Tuning a nanobody against a bacterial response regulator domain

The target is a bacterial protein containing a response regulatory domain.

Target sequence: MQDGKYVIMLIDDDPDFIAAMKMILEANGYIIKEAKSAEEGLKKYKSINPDLILVDLMMEEVDSGTNFVKELKLLGNKAPVFLLSAAGDEMTGNVDYTELGFAGVFQKPIQNERLLNVLKAKLK

Starting nanobody: QVQLQESGGGLVQPGGSLRLSCAASGSTSRIYLMGWYRQDPGKGRELVALISGGILIHYAGSVKGRFTISRDNAKNTVYLEMSSLKPEDTAVYYCNANVAITRSSAQGFWGQGTQVTVSS

Predicted structure:
């Protein structure tokens, strides 16, 4: 939490999506800190000290050795982590996201009202 | 379009090891998730393992600790290292790749399958 506002870390390599999410979340009283890869997000984690993390599954990652969820646990992360995914994804329905350590999944395109309601519920 | 070619299947004794490979070709730049499924005759496909480019690695409970999935991005290839094989692991193993079609939609592609037989 910074300046009385919750801090959300958004990990996504799509600059248009980042800009859209910043506009919506900042208008609703959140601070947004972005990272363009899982590796960058891990490097920034301690300085950002996020209250919630949104991480895109659909990123084309050049550093395939990173396991973001495991590395967050090693850093002592307590912030809920939400996975961003797409319609038509073969993973949907086959994986228990809570077993993987995710608090939930949002499918793109993101429905703003659903996102804001979940954030209010998780960040009280 | 993405084409997937599995290899490395075969006949092995219980307790043995195999390494499956899946090479992706075609429009591979937007592959964000790859995995292995397996299927017995007359049944649906069962998830075995998934890997993304830095976000998650997941295993079915029945194979955890025995199988290892890995990815070589330079070769667009995913591997399944199978050890301590059991007769129950006998199946056709299918490679799957999920490709981002747009920033909010994806399409799955499947290989033709490779047979793994664990014979006591």
């Amino acid at each position: 939490m910074q300046d009385g506002k919750y801090v959300i870390m958004l990990i996504d390599d799509d600059p248009d999506f980042i800009a859209a999410m910043k506009m919506i979340l900042e208008a609703n009283g959140y601070i947004i800190k972005e990272a363009k890869s899982a590796e960058e997000g891990l490097k920034k984690y301690k300085s950002i000290n996020p209250d919630l993390i949104l991480v895109d599954l659909m990123m084309e990652e050049v550093d395939s050795g990173t396991n973001f969820v495991k590395e967050l646990k090693l850093l002592g992360n307590k912030a809920p982590v939400f996975l961003l995914s797409a319609a038509g994804d073969e993973m949907t329905g086959n994986v228990d996201y809570t077993e993987l350590g995710f608090a939930g999944v949002f499918q793109k395109p993101i429905q703003n009202e659903r996102l804001l309601n979940v954030l209010k519920a998780k960040l009280k | 379009q993405v084409q997937l070619q599995e290899s490395g299947g075969g006949l092995v004794q219980p307790g043995g090891s195999l390494r499956l490979s899946c090479a992706a070709s075609g429009s591979t730049s937007r592959i964000y998730l790859m995995g292995w499924y397996r299927q017995d005759p007359g049944k649906g496909r069962e998830l075995v393992a998934l890997i993304s480019g830095g976000i998650l690695i997941h295993y079915a409970g029945s194979v955890k600790g025995r199988f290892t999935i890995s990815r070589d991005n330079a070769k667009n290839t995913v591997y399944l290292e199978m050890s301590s094989l059991k007769p129950e692991d006998t199946a056709v193993y299918y490679c799957n790749a999920n490709v981002a079609i747009t920033r909010s939609s994806a399409q799955g592609f499947w290989g033709q399958g490779t047979q793994v037989t664990v014979s006591s």

All structures and outcomes here are model predictions, and none has been checked by experiment. Residues are numbered sequentially along each chain, without an antibody numbering scheme.

The starting design sits mainly against target loops and uses all three CDRs. In CDR1, Tyr32 lies against target Leu57, Met58 and Asp89, while Leu33 meets target Met91. CDR2 sets Ile55 and Leu56 against target Leu57. In CDR3, Arg103 forms a salt bridge with target Asp14, and Ser104 reaches target Lys108 and Pro109. Each variant is built on the baseline, the best design so far, and compared with it. Replacements are always in the nanobody.

Variant 1 is I57T+N98L. Ile57 in CDR2 grazes target Asn67 and Leu100, and Asn98 in CDR3 hydrogen-bonds to the backbone of target Glu90. The pair comes out far behind in the prediction. The model cannot place it reliably, so there are no new contacts to read. Leucine may sit poorly beside an acidic stretch of the target, but the smaller, polar Thr57 could also be responsible.

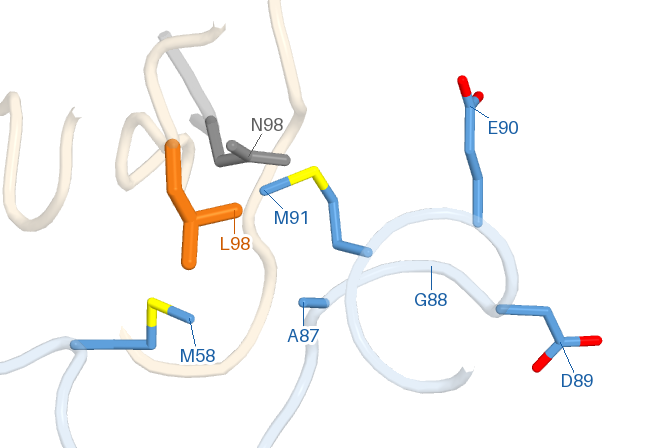
N98L near target Asp89, Glu90 and Met91, with the old side chain in gray, the new one in orange and target residues in blue. Each close-up shows one of several predicted models, with close polar atoms joined by dashes; only those that persist from model to model count as bonds in the text.

Variant 2, G53K+G54R, changes neighboring CDR2 glycines. Gly53 brushes target Glu61 and Asp63, and Gly54 shares a backbone hydrogen bond with target Phe68. By the model, this variant is much less likely to bind, and its position is uncertain. Positive charges might seem to suit the acidic loop, but such long side chains probably lack room where the backbones come so close.

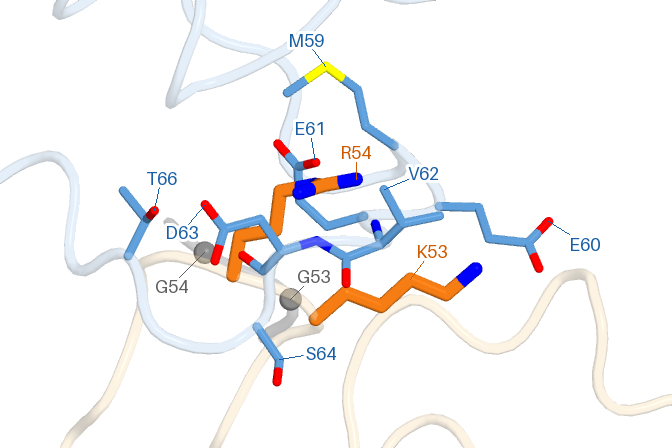
G53K+G54R, overlaid on the baseline pose, beside target Glu61, Asp63 and Thr66.

Variant 3 combines I55V+A100H. Ile55 in CDR2 rests on target Leu57, while Ala100 in CDR3 lightly touches target Met58. The prediction puts it well behind, without a dependable binding mode. Valine may leave a hydrophobic space underfilled, or histidine may crowd target Met58; the two effects cannot be separated.

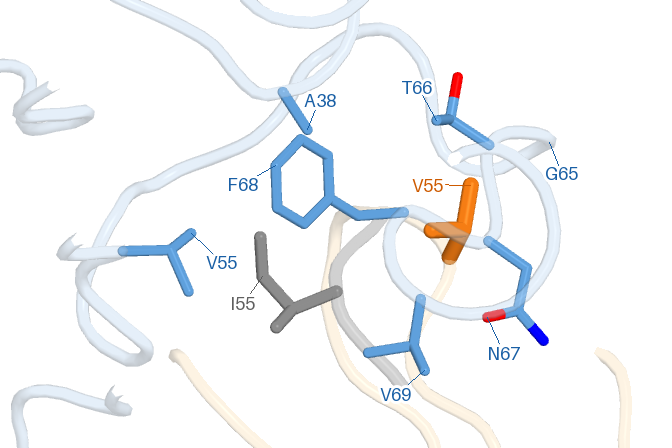
I55V, overlaid on the baseline pose, near target Val55, Phe68 and Val69.

Variant 4 is the single replacement L56R, at a CDR2 leucine that leans on target Leu57. Predicted binding falls sharply, and no trustworthy complex emerges. The surrounding target residues are largely hydrophobic, so the likely cost is burying a charge without a partner.

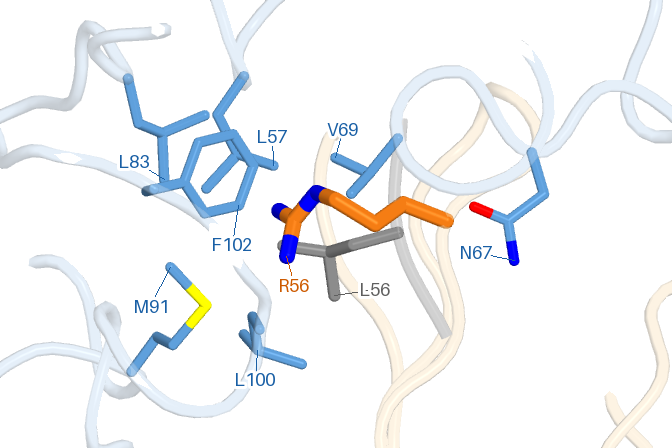
L56R, overlaid on the baseline pose, among target Leu57, Val69, Leu83 and Phe102.

Variant 5 carries H58N+G108D. His58 in CDR2 lies against target Leu100, whereas Gly108 in CDR3 has no consistent contact. It trails the baseline by a wide margin in the prediction, and the model settles on no clear placement. Asparagine may cover target Leu100 less well than a ring does, though aspartate could also disturb the shape of CDR3.

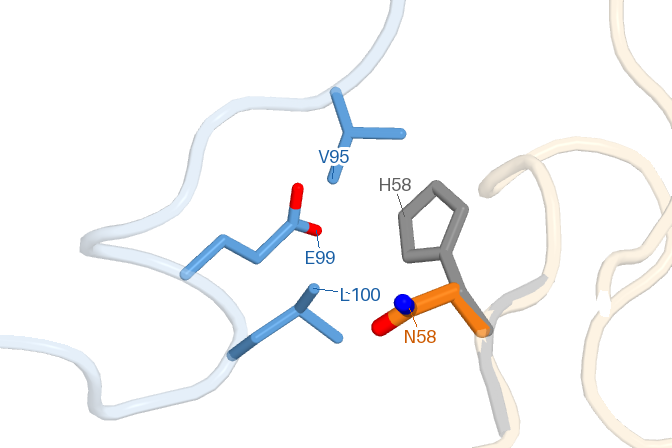
H58N, overlaid on the baseline pose, near target Val95, Glu99 and Leu100.

Variant 6 is L56G+S104P. Leu56 contacts target Leu57, and Ser104 contacts target Lys108 and Pro109. The model rates it far less likely to bind and cannot position it with confidence. Glycine removes the hydrophobic side chain that arginine also displaced, a plausible cause, but proline may additionally constrain CDR3.

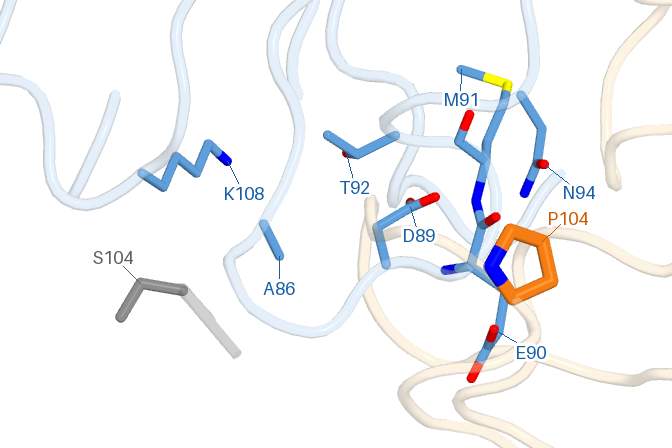
S104P, overlaid on the baseline pose, with target Ala86, Asp89 and Lys108.

Variant 7 brings together Y32D+L50T+G53S. Tyr32 covers target Leu57 and Met58 and hydrogen-bonds to target Asp89. Leu50 in CDR2 meets target Met91, and Gly53 skims target Glu61 and Asp63. The result is a large predicted setback, with no reliable pose. Y32D is a reasonable suspect, since it removes the ring and brings negative charge toward target Asp89, but none of the replacements is tested alone.

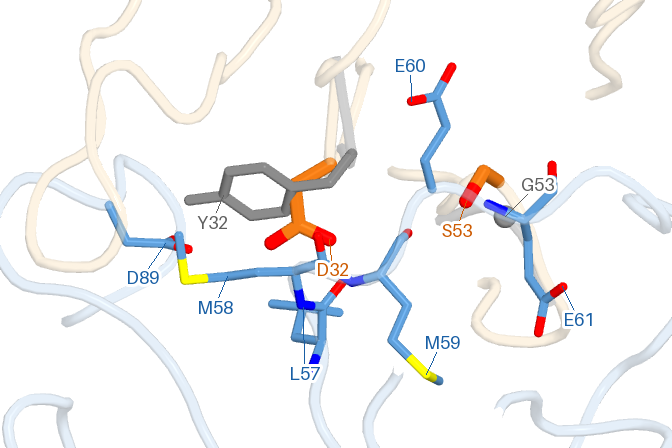
Y32D+G53S, overlaid on the baseline pose, near target Leu57, Met58, Glu61 and Asp89.

Variant 8, S104N+S105Q, alters adjacent CDR3 serines. Ser104 sits against target Lys108 and Pro109, and Ser105 grazes target Met58, Ala86 and Ala87. This pair comes out ahead in the prediction and becomes the baseline. Asn104 keeps the serine's contacts and adds a backbone hydrogen bond with target Ala87, while Gln105 still touches only lightly. The loop may be better seated, though the gain belongs to the pair.

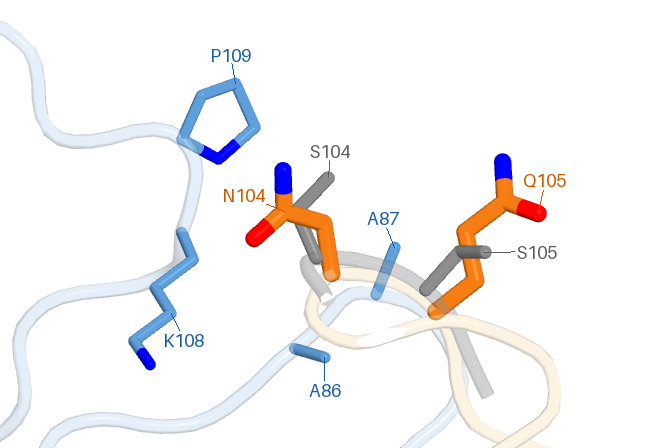
S104N+S105Q beside target Ala86, Ala87, Lys108 and Pro109.

Variant 9 is G54S, at the glycine whose backbone bonds with target Phe68. By the model it is more likely to bind, and it is carried forward. Ser54 preserves that bond, adds a hydrogen bond to target Glu61 and nestles against target Thr66. Elsewhere, His58 gains contact with target Glu99 and Asn98 with target Asp89, while Asn104 loses its bond to target Ala87. A small polar side chain seems to fit this tight spot and add contact without crowding it.

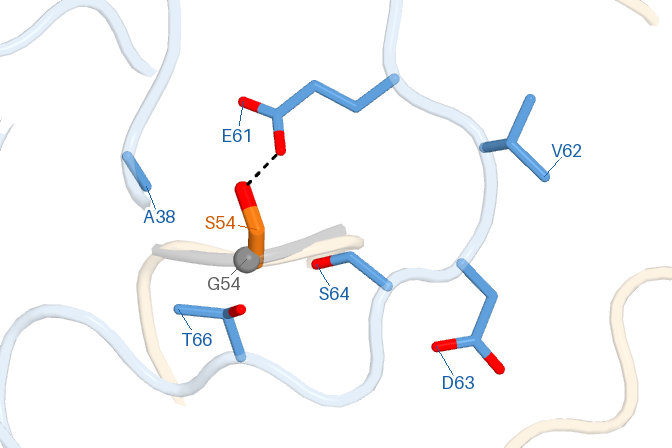
G54S next to target Glu61, Ser64 and Thr66.

Variant 10 is L50V+H58Y+N98A. Leu50 touches target Met91, and His58 touches target Glu99 and Leu100. Asn98 lies against target Asp89 and bonds to the backbone of target Glu90. The trio comes out far ahead in the prediction, and all three replacements join the baseline. Val50 reaches target Val95 as well as Met91, and Tyr58 spreads over target Val95, Asp96 and Leu100. Ala98 keeps the contact with target Asp89 but gives up the hydrogen bond, which is apparently dispensable here. Nanobody Leu33 now reaches target Leu57, and framework Tyr37 meets target Met91 and hydrogen-bonds to target Asn94, although nanobody Asn96 loses touch with target Glu90. Smaller residues at 50 and 98 may let the surfaces close up while the larger ring covers more hydrophobic area, but their individual shares are unknown.

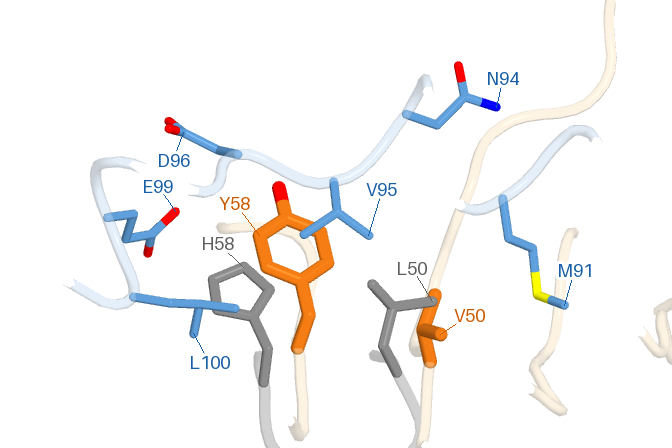
L50V+H58Y with target Met91, Val95, Asp96 and Leu100.

Variant 11 makes the replacement G35S in CDR1, where the glycine just brushes target Met91. It falls far behind in the prediction. Ser35 makes no lasting target contact, nanobody Tyr37 and Asn96 both lose target Met91, and Ala98 loses target Asp89. The backbone bond from Asn104 to target Ala87 returns but does not compensate. Glycine probably leaves space that target Met91 needs to settle against the nanobody.

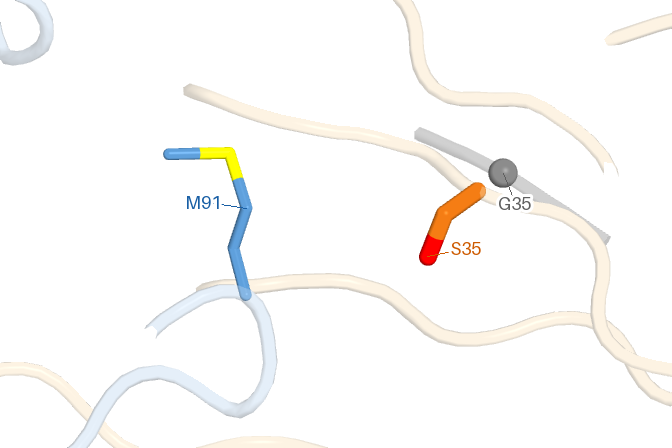
G35S beside target Met91.

Variant 12 is L33D, at a CDR1 leucine that now spans target Leu57 and Met91. The model finds it much less likely to bind and offers no convincing pose. Aspartate would put a charge between hydrophobic side chains and close to acidic target Asp89, which likely explains the loss.

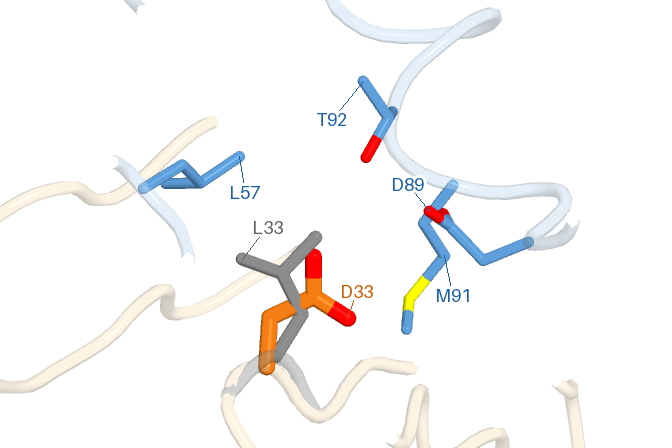
L33D, overlaid on the baseline pose, near target Leu57, Asp89 and Met91.

Variant 13, S52Y, changes a CDR2 serine in glancing contact with target Leu57. The prediction places it far behind the baseline. Tyr52 does make contacts, lying against target Leu57 and Thr92 and hydrogen-bonding to target Tyr97. However, nanobody Leu33 and Leu56 both lose target Leu57. The ring appears to gain its contacts by displacing more valuable ones.

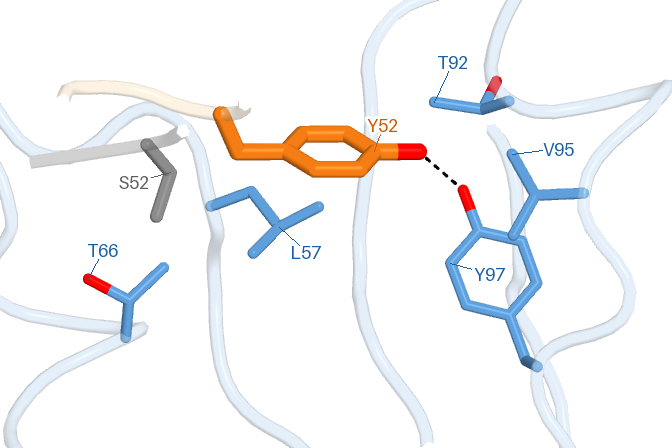
S52Y among target Leu57, Thr92 and Tyr97.

Variant 14 is I55L. In the baseline, Ile55 sits against target Val55, Leu57 and Phe68. The variant comes out behind in the prediction. Leu55 touches the same residues, while the distant Arg103 loses a salt bridge with target Asp13. The local contacts do not explain the drop, though isoleucine's branching may fit the space better.

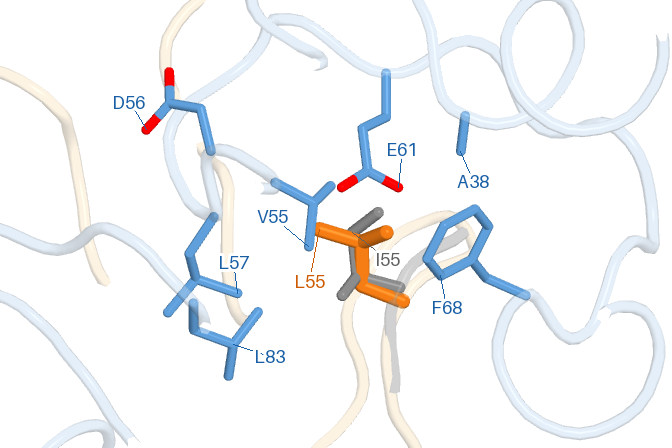
I55L near target Val55, Leu57 and Phe68.

Variant 15 is A106K. Ala106 in CDR3 shares a backbone hydrogen bond with target Ala87 and rests against target Asp89. Binding becomes far less likely by the model, which finds no secure placement. Lysine could in principle pair with that aspartate, but its bulk probably prevents the close approach of the backbones.

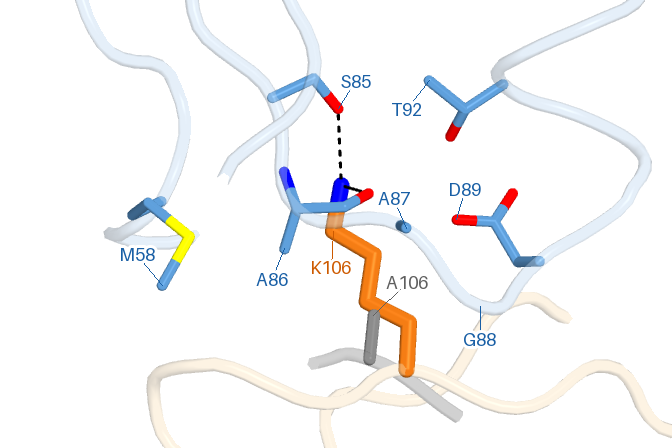
A106K, overlaid on the baseline pose, near target Ala87, Gly88 and Asp89.

The best design overall is variant 10, which carries L50V+G54S+H58Y+N98A+S104N+S105Q. It comes out far ahead of the start in the prediction, and its interface is modelled with confidence.

Final nanobody: QVQLQESGGGLVQPGGSLRLSCAASGSTSRIYLMGWYRQDPGKGRELVAVISGSILIYYAGSVKGRFTISRDNAKNTVYLEMSSLKPEDTAVYYCNAAVAITRNQAQGFWGQGTQVTVSS

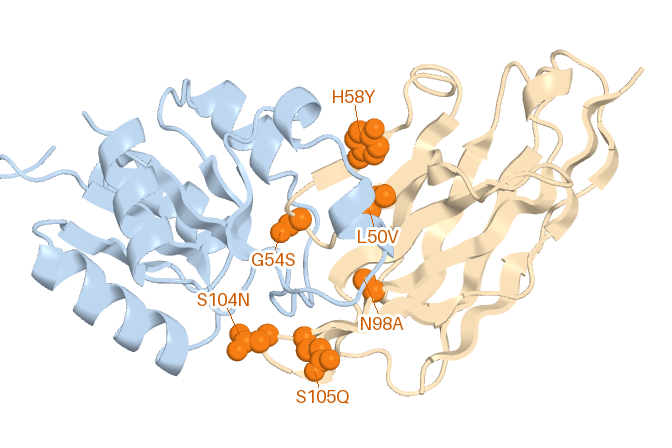
The final complex, with the target in pale blue, the nanobody in pale orange and side chains that differ from the start as orange spheres.

The predictions favor a hydrophobic center around target Leu57 and Met91. Nanobody Tyr32, Leu33, Ile55 and Leu56 surround the former, with isoleucine preferred over leucine at 55. Leu33, Tyr37 and Val50 help enclose the latter, and the ring of Tyr58 extends the patch to target Val95 and Leu100. Small residues suit the close approaches: Gly35, Ser52, Ser54 and Ala106, with Ala98 favored as part of a combination. Charged side chains lie around the rim of the modelled interface, where nanobody Arg30 pairs with target Glu60, Lys64 with target Glu99, and Arg103 with target Asp13 and Asp14. What the predictions disfavor is charge at nanobody positions 33 and 56, any crowding at 35, and bulk at 52 or 106, even where a new side chain seems to have a partner waiting.